Scientist: The target is succinate dehydrogenase assembly factor 2, a mitochondrial protein from Trichuris, possibly just one domain of it.
Target sequence: MHSKILSAVPRLVNLTSWRSCAQFTIPTRKAVPKDETLEVKRARLLYQSKKRGILENGILLGNFFSAYGSQLSPDQLATYDDLVNGGYPEWDLYYWICGLRPVPEEIKSDVLQMITVFVQGFRKKM
The binder is a 66-residue minibinder.
Starting design: SELEEIERLYEERYREEKEELRKELAGNPELFKELEKEFDKEFKKKMEAFLKYFFPEEFRRRRRAQ

Computed backbone of the complex, before any changes:
Amino acid sequence: MHSKILSAVPRLVNLTSWRSCAQFTIPTRKAVPKDETLEVKRARLLYQSKKRGILENGILLGNFFSAYGSQLSPDQLATYDDLVNGGYPEWDLYYWICGLRPVPEEIKSDVLQMITVFVQGFRKKM
Amino acid sequence: SELEEIERLYEERYREEKEELRKELAGNPELFKELEKEFDKEFKKKMEAFLKYFFPEEFRRRRRAQ
């Protein structure tokens, strides 16, 4: 009896991202004021890069944007915004930025390539 | 080191998420204890997978020491 009950609660046991249970999260683009300046946009995107549904993406994207956020053009910031706020499952985003899965054509961009290069350099191989 | 800093980040996130679980299950502390065991195992697996991929040499040294 007990084992069948535990089998019926399998997805909730993914507790390292309990609050963000990605399979139950409706992709929702957060509202942004229409008069947002580039300075405010960079600050917002830094916060959103660090506060991801999985900690792994927060580490990788947070470090990327801390290093490169001030150097991105307005068009590149818009591309980055679309990527991190596009409602993609966090695990798909993780595997794309790590270069571990093929990137869908509609997601490809110079910004994503910059992130992938950064993430590969983040890796401490011997 | 970067590995130690990442471990602190994982432990901080772990503490926060476990406390939220405790609050949601305040009416059922025995269920919380049962889920806590699985939570701890999954947390460790996620952290070790990240460290193994990004810091493989240091991860191997720590596994050997344990």
Where on the target does it sit?

Colleague: On a mostly helical surface. The target's Leu55, Glu56, Ile59 and Leu60 form a ridge, with Trp91, Tyr94 and Cys98 on a neighbouring helix. At one end lie Trp18, Arg19, Leu15 and Thr16; at the other, Val119 and Phe122 lead into a positively charged tail, Arg123, Lys124 and Lys125, then Met126. The binder covers this with two long helices, a short loop and a third helix. The structures and binding effects we discuss are plausible, but all are computed, none measured.

Scientist: Start with p.Tyr10Gln, in the binder's helix 1. What happens?

Colleague: A large predicted loss, so the starting design remains the best design so far. Tyr10 packs on the target's Leu55 and hydrogen-bonds to its Glu56. With Gln10, the model can't place the binder reliably, so there are no new contacts to read. A likely reason is that glutamine is polar and has no aromatic ring to cover Leu55.

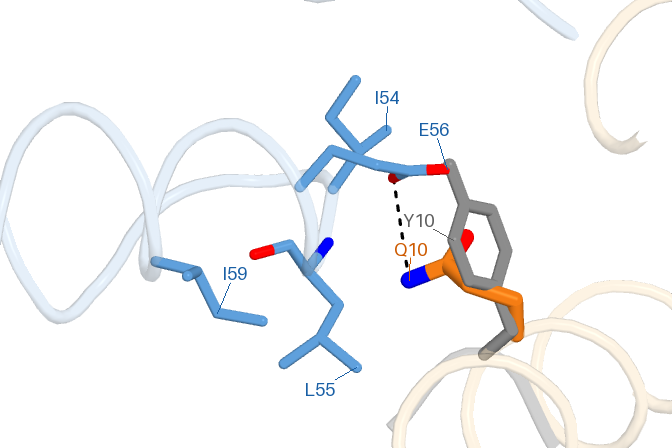
Close-up of p.Tyr10Gln, with the old side chain in gray, the new one in orange and the target's Ile54, Leu55, Glu56 and Ile59 in blue. Each close-up shows one of several predicted models, with close polar atoms joined by dashes; the description keeps to bonds found in a majority of the models.

Scientist: Next, p.Tyr10Pro + p.Arg13Phe + p.Glu57Ile, the first two in helix 1 and the third in helix 3?

Colleague: Predicted affinity decreases sharply, and the starting design stands. Besides Tyr10's contacts, Arg13 packs on the target's Leu55 and its side chain hydrogen-bonds to the backbone of Arg52 and Gly53, while Glu57 packs on Met126. No trustworthy pose comes back for the triple mutant. Proline tends to disrupt a helix, which may contribute, but the mutations aren't separated.

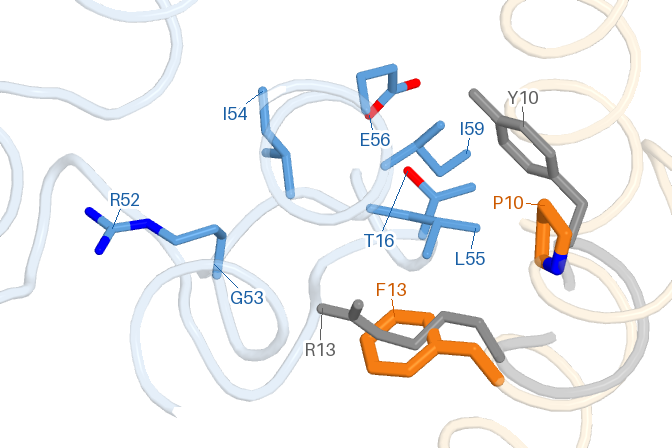
Close-up of p.Tyr10Pro and p.Arg13Phe laid onto the earlier design's pose, with the target's Thr16, Arg52, Gly53, Ile54, Leu55, Glu56 and Ile59.

Scientist: What about p.Glu20His + p.Phe54Leu, in helix 1 and near the end of helix 2?

Colleague: The pair is predicted to destabilize the complex, so nothing is carried forward. Glu20 only grazes the target's Arg19. Phe54 does much more: it packs on Leu60, Val119, Phe122 and Arg123, and its backbone hydrogen-bonds to the backbone of Lys124. The mutant's pose is too uncertain to compare. Leucine is smaller than phenylalanine and lacks its ring, so it may fill this pocket less well, though His20 could also matter.

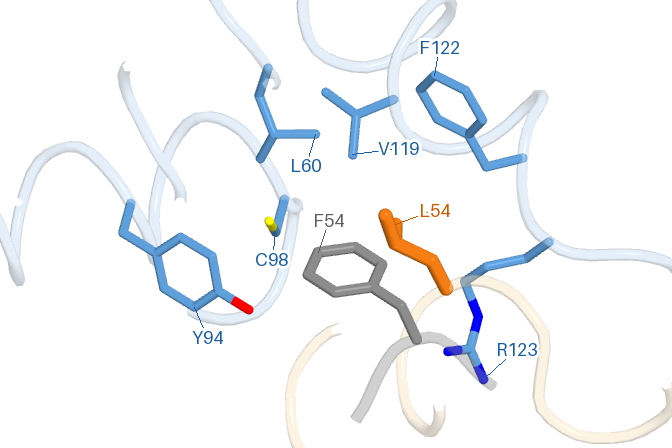
Close-up of p.Phe54Leu, with the target's Leu60, Tyr94, Cys98, Val119, Phe122 and Arg123.

Scientist: And p.Ile6Leu + p.Phe39Met, one in helix 1 and one in helix 2?

Colleague: Another large predicted loss; the starting design is kept. Ile6 packs on the target's Phe122, and Phe39 on its Leu15. Again the mutant has no dependable pose. Both replacements are still hydrophobic, so simple chemistry doesn't account for the size of the drop, and neither mutation can be singled out.

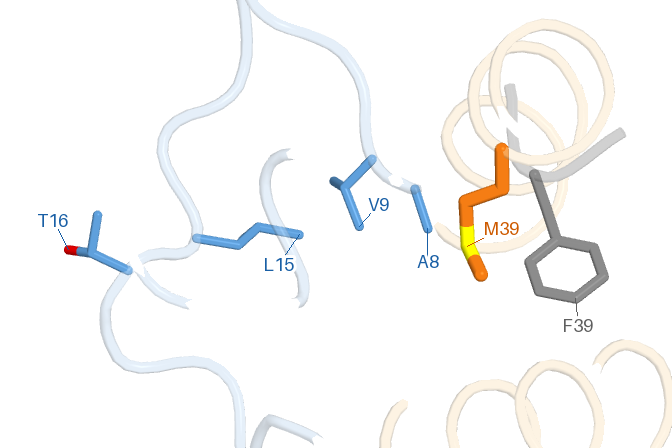
Close-up of p.Phe39Met, with the target's Ala8, Val9, Leu15 and Thr16.

Scientist: Now p.Lys46Arg, in helix 2?

Colleague: Predicted affinity increases, and this becomes the best design so far. Lys46 forms a salt bridge with the target's Glu56. Arg46 keeps that salt bridge and also packs on Glu56 and Trp91, while the binder's Phe50 gains contact with Tyr94. The inference is that arginine keeps the positive charge and adds a broader group that can lie against the aromatic Trp91.

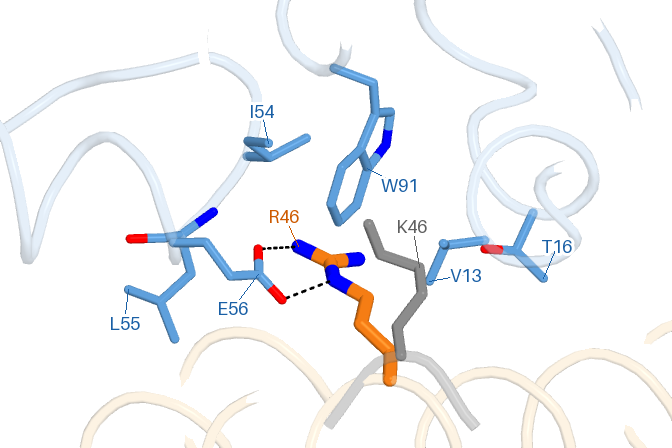
Close-up of p.Lys46Arg, with the target's Val13, Thr16, Ile54, Leu55, Glu56 and Trp91.

Scientist: With Arg46 in place, what does p.Glu24Lys + p.Glu38Tyr + p.Phe55Trp do, in helix 1, helix 2 and the loop?

Colleague: It brings a predicted loss, so the Arg46 design stays. Position 24 makes only slight contact with the target's Trp18 before and after, and position 38 has no lasting contact either way. Phe55 packs on Phe122; Trp55 keeps that and adds Met126. The whole pose shifts, and the listed contacts don't explain the drop.

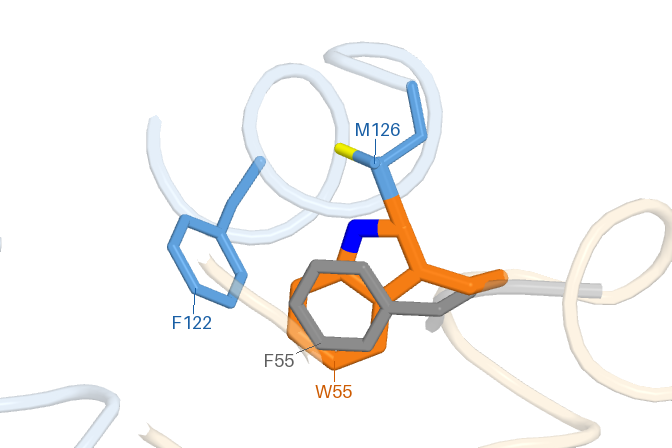
Close-up of p.Phe55Trp, with the target's Phe122 and Met126.

Scientist: Then p.Glu42Asp + p.Arg46Val, both in helix 2?

Colleague: The pair is predicted to destabilize the complex strongly, and Arg46 is retained. Glu42 lightly touches the target's Leu12, whereas Arg46 holds the salt bridge with Glu56 and the packing on Trp91. The mutant can't be positioned with any certainty. Valine is short and uncharged, so it can't pair with Glu56; that probably hurts, though Asp42 came along with it.

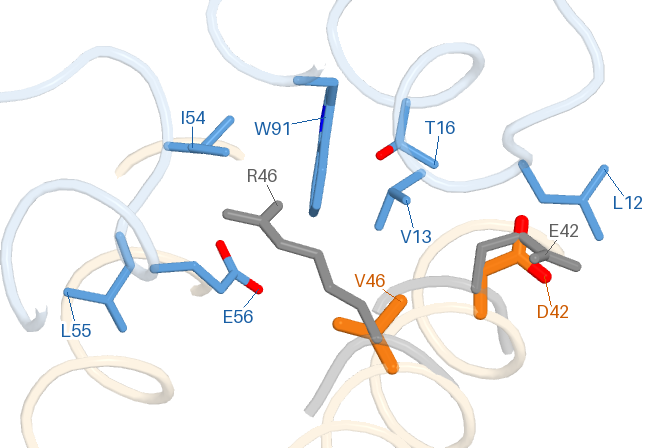
Close-up of p.Glu42Asp and p.Arg46Val laid onto the earlier design's pose, with the target's Leu12, Val13, Thr16, Ile54, Leu55, Glu56 and Trp91.

Scientist: How about p.Leu9Phe + p.Tyr10Phe + p.Glu24Ala, all in helix 1?

Colleague: A large predicted loss, and the Arg46 design holds its place. Leu9 packs on the target's Leu55 and Ile59; Phe9 keeps only Leu55. Phe10 gives up Tyr10's hydrogen bond to Glu56 but packs on Leu55, Glu56 and Ile59. Ala24 now packs on Trp18. Elsewhere, Phe39 and Glu42 gain Leu15, and Arg46 gains a hydrogen bond to the backbone of Thr16, while Phe50 loses Tyr94 and Phe55 loses Phe122. With gains and losses this mixed, no one mutation can be blamed.

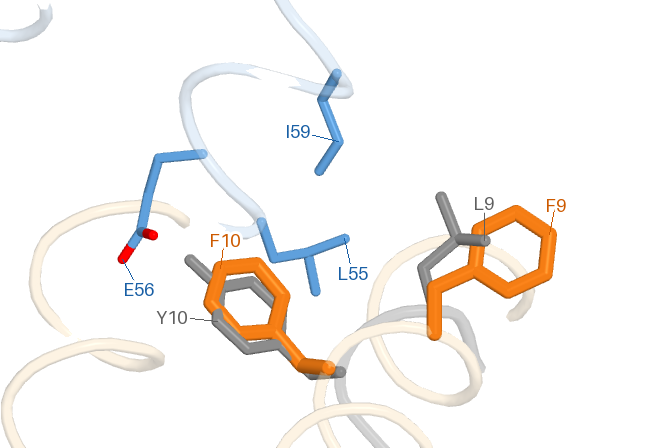
Close-up of p.Leu9Phe and p.Tyr10Phe, with the target's Leu55, Glu56 and Ile59.

Scientist: And p.Glu2Met + p.Tyr53Phe, at the start of helix 1 and in helix 2?

Colleague: Predicted affinity decreases, so neither is kept. Glu2 barely reaches the target's Phe122 in this pose, while Met2 packs on it. Phe53 keeps Tyr53's packing on Leu100 and Arg123 and its backbone hydrogen bond to Arg123, and adds Cys98, which Phe54 also gains. Arg13 loses its hydrogen bond to the backbone of Gly53. That is one visible cost, but the contacts don't settle which mutation matters.

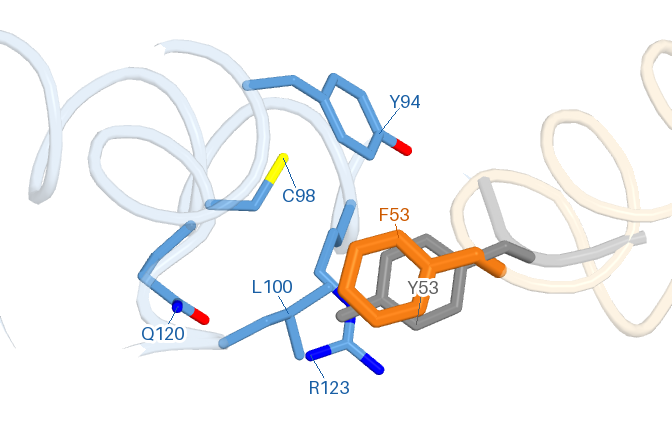
Close-up of p.Tyr53Phe, with the target's Tyr94, Cys98, Leu100, Gln120 and Arg123.

Scientist: What if position 2 changes alone, as p.Glu2Pro?

Colleague: That is a predicted loss too, and Glu2 stays. Pro2 leaves Phe122 and makes only a marginal contact with the target's Met126. The pose shifts, and Phe50 loses Tyr94. A plausible reason is charge: proline removes an acidic group that sits near the target's positive tail.

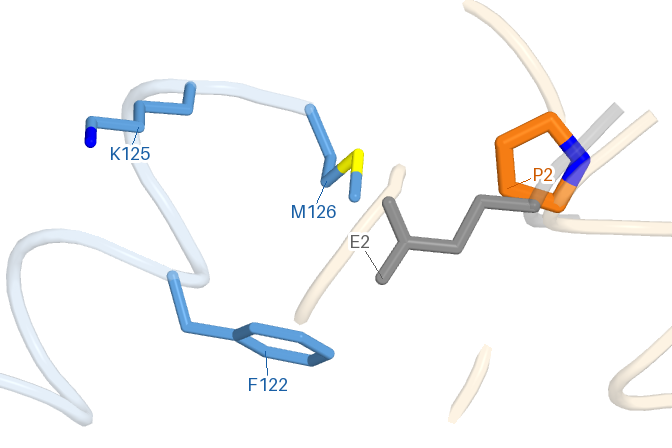
Close-up of p.Glu2Pro, with the target's Phe122, Lys125 and Met126.

Scientist: Next, p.Glu24Arg + p.Glu42Ser + p.Arg46Leu, one in helix 1 and two in helix 2?

Colleague: Predicted affinity falls a long way, and the Arg46 design remains the best. Glu24 and Glu42 make only slight contacts, with the target's Trp18 and Leu12. Arg46 has the salt bridge to Glu56 and the packing on Trp91. The model offers no pose worth reading for the mutant. Leucine is hydrophobic but can't answer Glu56's charge, a probable contributor among three changes.

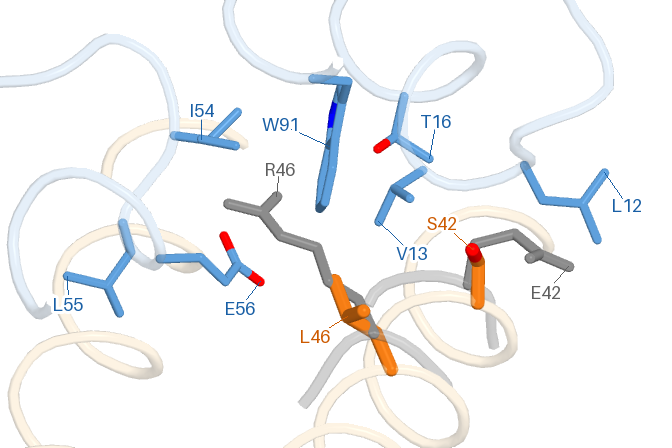
Close-up of p.Glu42Ser and p.Arg46Leu laid onto the earlier design's pose, with the target's Leu12, Val13, Thr16, Ile54, Leu55, Glu56 and Trp91.

Scientist: And p.Lys45Leu, right beside Arg46?

Colleague: Predicted affinity is essentially unchanged, so Lys45 is kept. Neither lysine nor leucine holds a lasting contact with the target here, which fits the flat result.

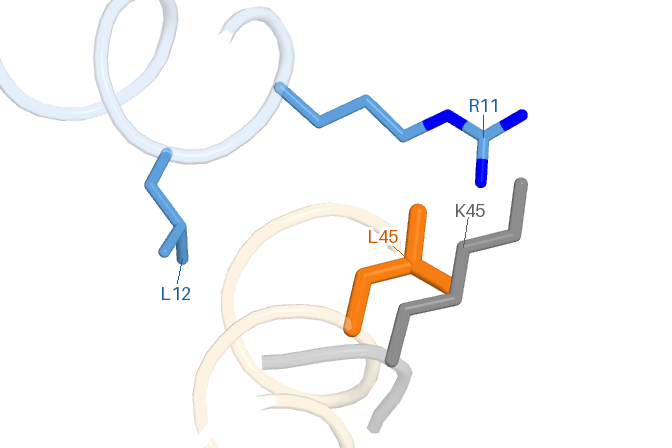
Close-up of p.Lys45Leu, with the target's Arg11 and Leu12.

Scientist: Now p.Tyr10Phe + p.Glu20Ala, both in helix 1?

Colleague: The pair is predicted to stabilize the complex, and both mutations are carried forward with Arg46. Phe10 keeps the packing on the target's Leu55 and Glu56 but loses the hydrogen bond to Glu56. Glu20 only brushes Trp18, and Ala20 has no steady contact. The pose shifts, and the contacts don't show where the gain comes from. They do suggest that the ring at position 10 matters more than its hydroxyl.

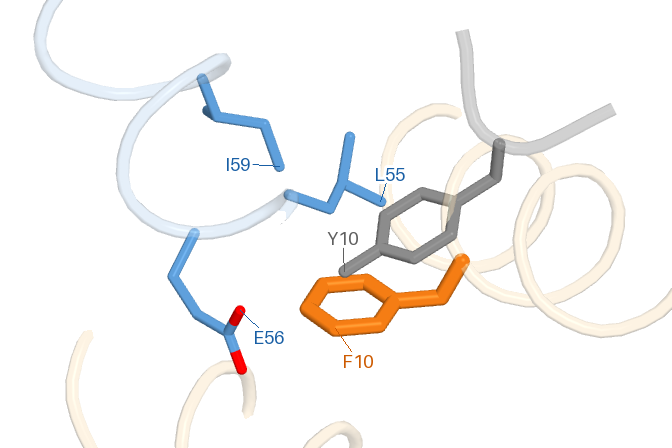
Close-up of p.Tyr10Phe, with the target's Leu55, Glu56 and Ile59.

Scientist: On that background, p.Glu17Ala + p.Pro56Arg, in helix 1 and helix 3?

Colleague: A large predicted loss; the Phe10, Ala20, Arg46 design stays in front. Ala17 gains packing on the target's Cys21, where Glu17 had no steady contact. Pro56 packs on Lys125, but Arg56 ends up close to Arg123. Contacts from Phe50 to Tyr94 and from Glu57 to Met126 disappear. Like charges repel, so Arg56 is a reasonable suspect, though not an isolated one.

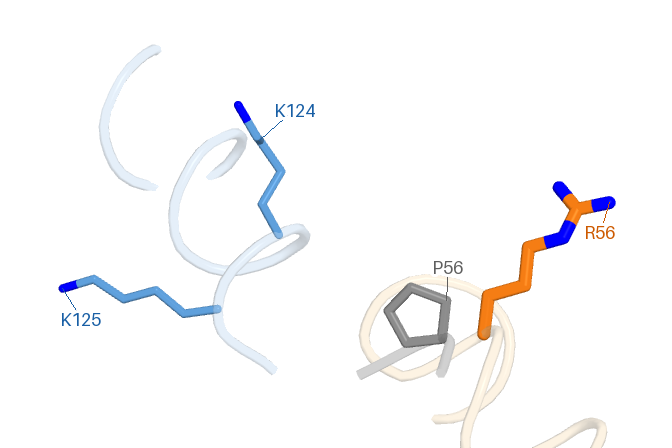
Close-up of p.Pro56Arg, with the target's Lys124 and Lys125.

Scientist: What about p.Glu24Ala + p.Leu35Ile, in helix 1 and helix 2?

Colleague: There is no meaningful change in predicted affinity, and the pair isn't adopted. Glu24 has just a slight touch on the target's Thr16, which Ala24 lacks. Position 35 has no lasting contact with either residue. The pose moves, but little at the interface depends on these side chains.

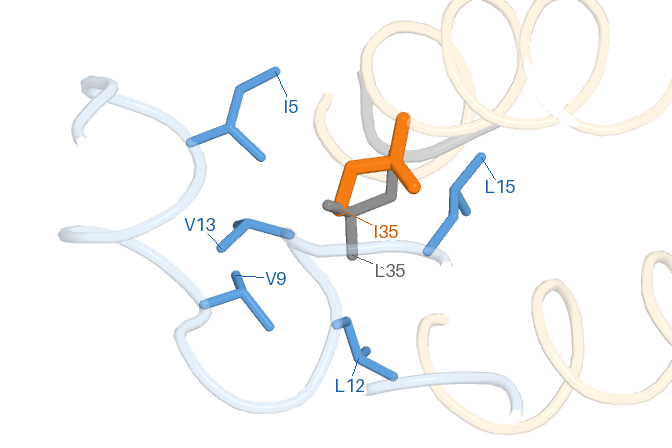
Close-up of p.Leu35Ile, with the target's Ile5, Val9, Leu12, Val13 and Leu15.

Scientist: Does p.Glu2Met behave differently on its own?

Colleague: It is still a predicted loss, so Glu2 stays. In the current pose, Glu2 forms a salt bridge with the target's Lys124. Met2 packs on Met126 instead, the pose shifts, and Glu57 loses its own contact with Met126. Methionine's hydrophobic contact apparently doesn't make up for the lost charge pairing.

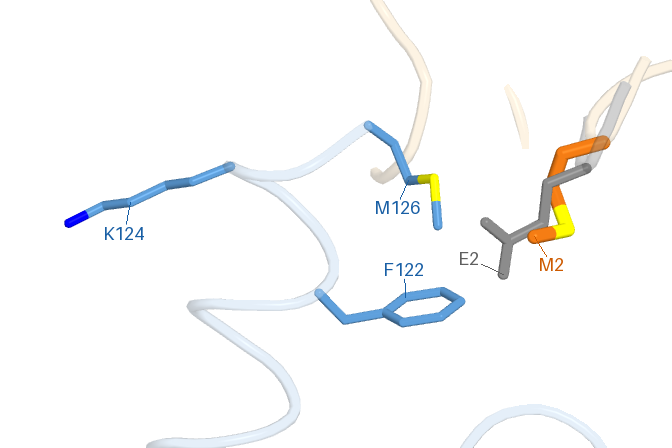
Close-up of p.Glu2Met, with the target's Phe122, Lys124 and Met126.

Scientist: Then p.Lys23Glu + p.Phe39Leu + p.Glu57Ala, one in each helix?

Colleague: A predicted gain, and all three join the best design so far. Position 23 has no steady contact before or after. Phe39 has none in the current pose, but Leu39 packs on the target's Leu15. Ala57 keeps Glu57's packing on Met126. With the shifted pose, Leu9 gains Ile59 and Phe50 loses Tyr94. The new hydrophobic contact at Leu15 may help, but the three aren't separated.

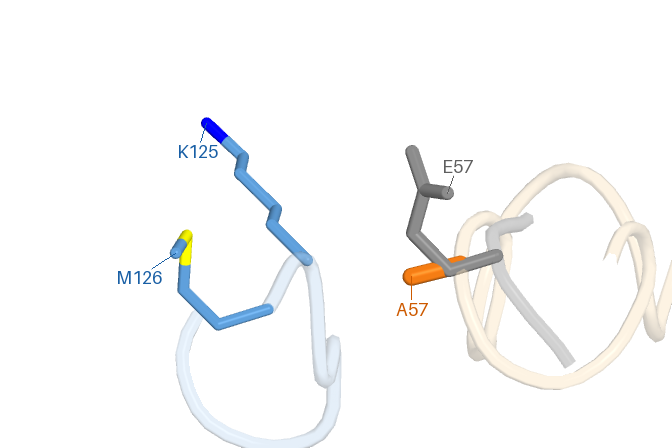
Close-up of p.Glu57Ala, with the target's Lys125 and Met126.

Scientist: And p.Phe54Met, alone in helix 2?

Colleague: Predicted affinity decreases, so Phe54 is kept. Met54 still packs on the target's Leu60 and Phe122 and keeps the backbone hydrogen bond to Lys124, but loses Val119 and Arg123. Leu9 also loses Ile59, and Leu21 loses Trp18. New contacts from Leu39 to Leu12, Phe50 to Tyr94 and Tyr53 to Cys98 don't offset this in the prediction. Methionine has no aromatic ring, which probably leaves the pocket less well covered.

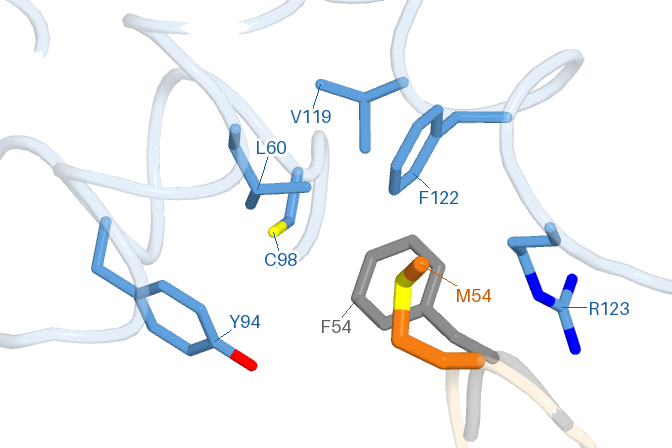
Close-up of p.Phe54Met, with the target's Leu60, Tyr94, Cys98, Val119, Phe122 and Arg123.

Scientist: So which design comes out best overall?

Colleague: The one with p.Tyr10Phe + p.Glu20Ala + p.Lys23Glu + p.Phe39Leu + p.Lys46Arg + p.Glu57Ala. Its predicted gain over the starting design is large.
Best design: SELEEIERLFEERYREEKEALREELAGNPELFKELEKELDKEFKKRMEAFLKYFFPAEFRRRRRAQ

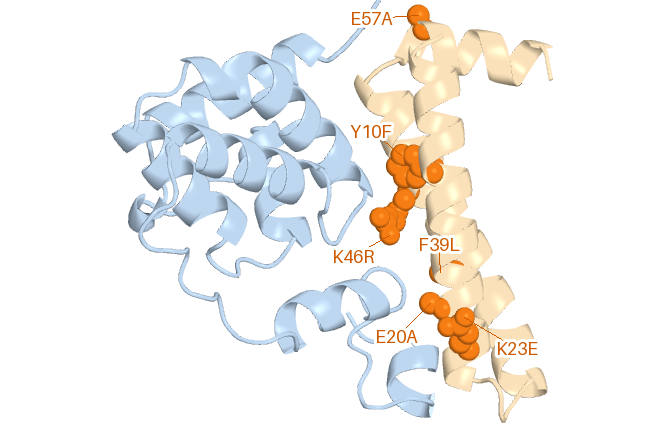
The whole final complex, with the target in pale blue, the binder in pale orange and the side chains that differ from the start as orange spheres.

Scientist: What does this target want from a binder, then?

Colleague: The predictions favor an aromatic residue at position 54, packed among the target's Leu60, Val119, Phe122 and Arg123. Methionine alone loses there, and leucine loses as part of a pair. Position 10 also favors a ring, over Leu55: glutamine alone is much worse, while phenylalanine appears in the best design, although it also appears in a losing trio.

Position 46 favors arginine, which pairs with Glu56 and covers Trp91. Lysine does less, and the uncharged valine and leucine appear only in combinations that fare much worse. Position 2 favors an acidic residue facing Lys124, since methionine and proline each lose on their own.

Other advice is less certain. Leucine at 39 and alanine at 57 suit the hydrophobic Leu15 and Met126 in the best design, but they arrived together. Extra positive charge at 56, near Arg123 and Lys125, looks unwise, though it was tried only alongside another mutation. Phe50 and Tyr53 make broad contacts in the best design; 50 is untested, and 53 changed only together with Glu2. Positions 45, 24 and 35 offer little: they hardly touch the target, and changing 45 alone, or 24 and 35 to alanine and isoleucine together, leaves the prediction about where it was.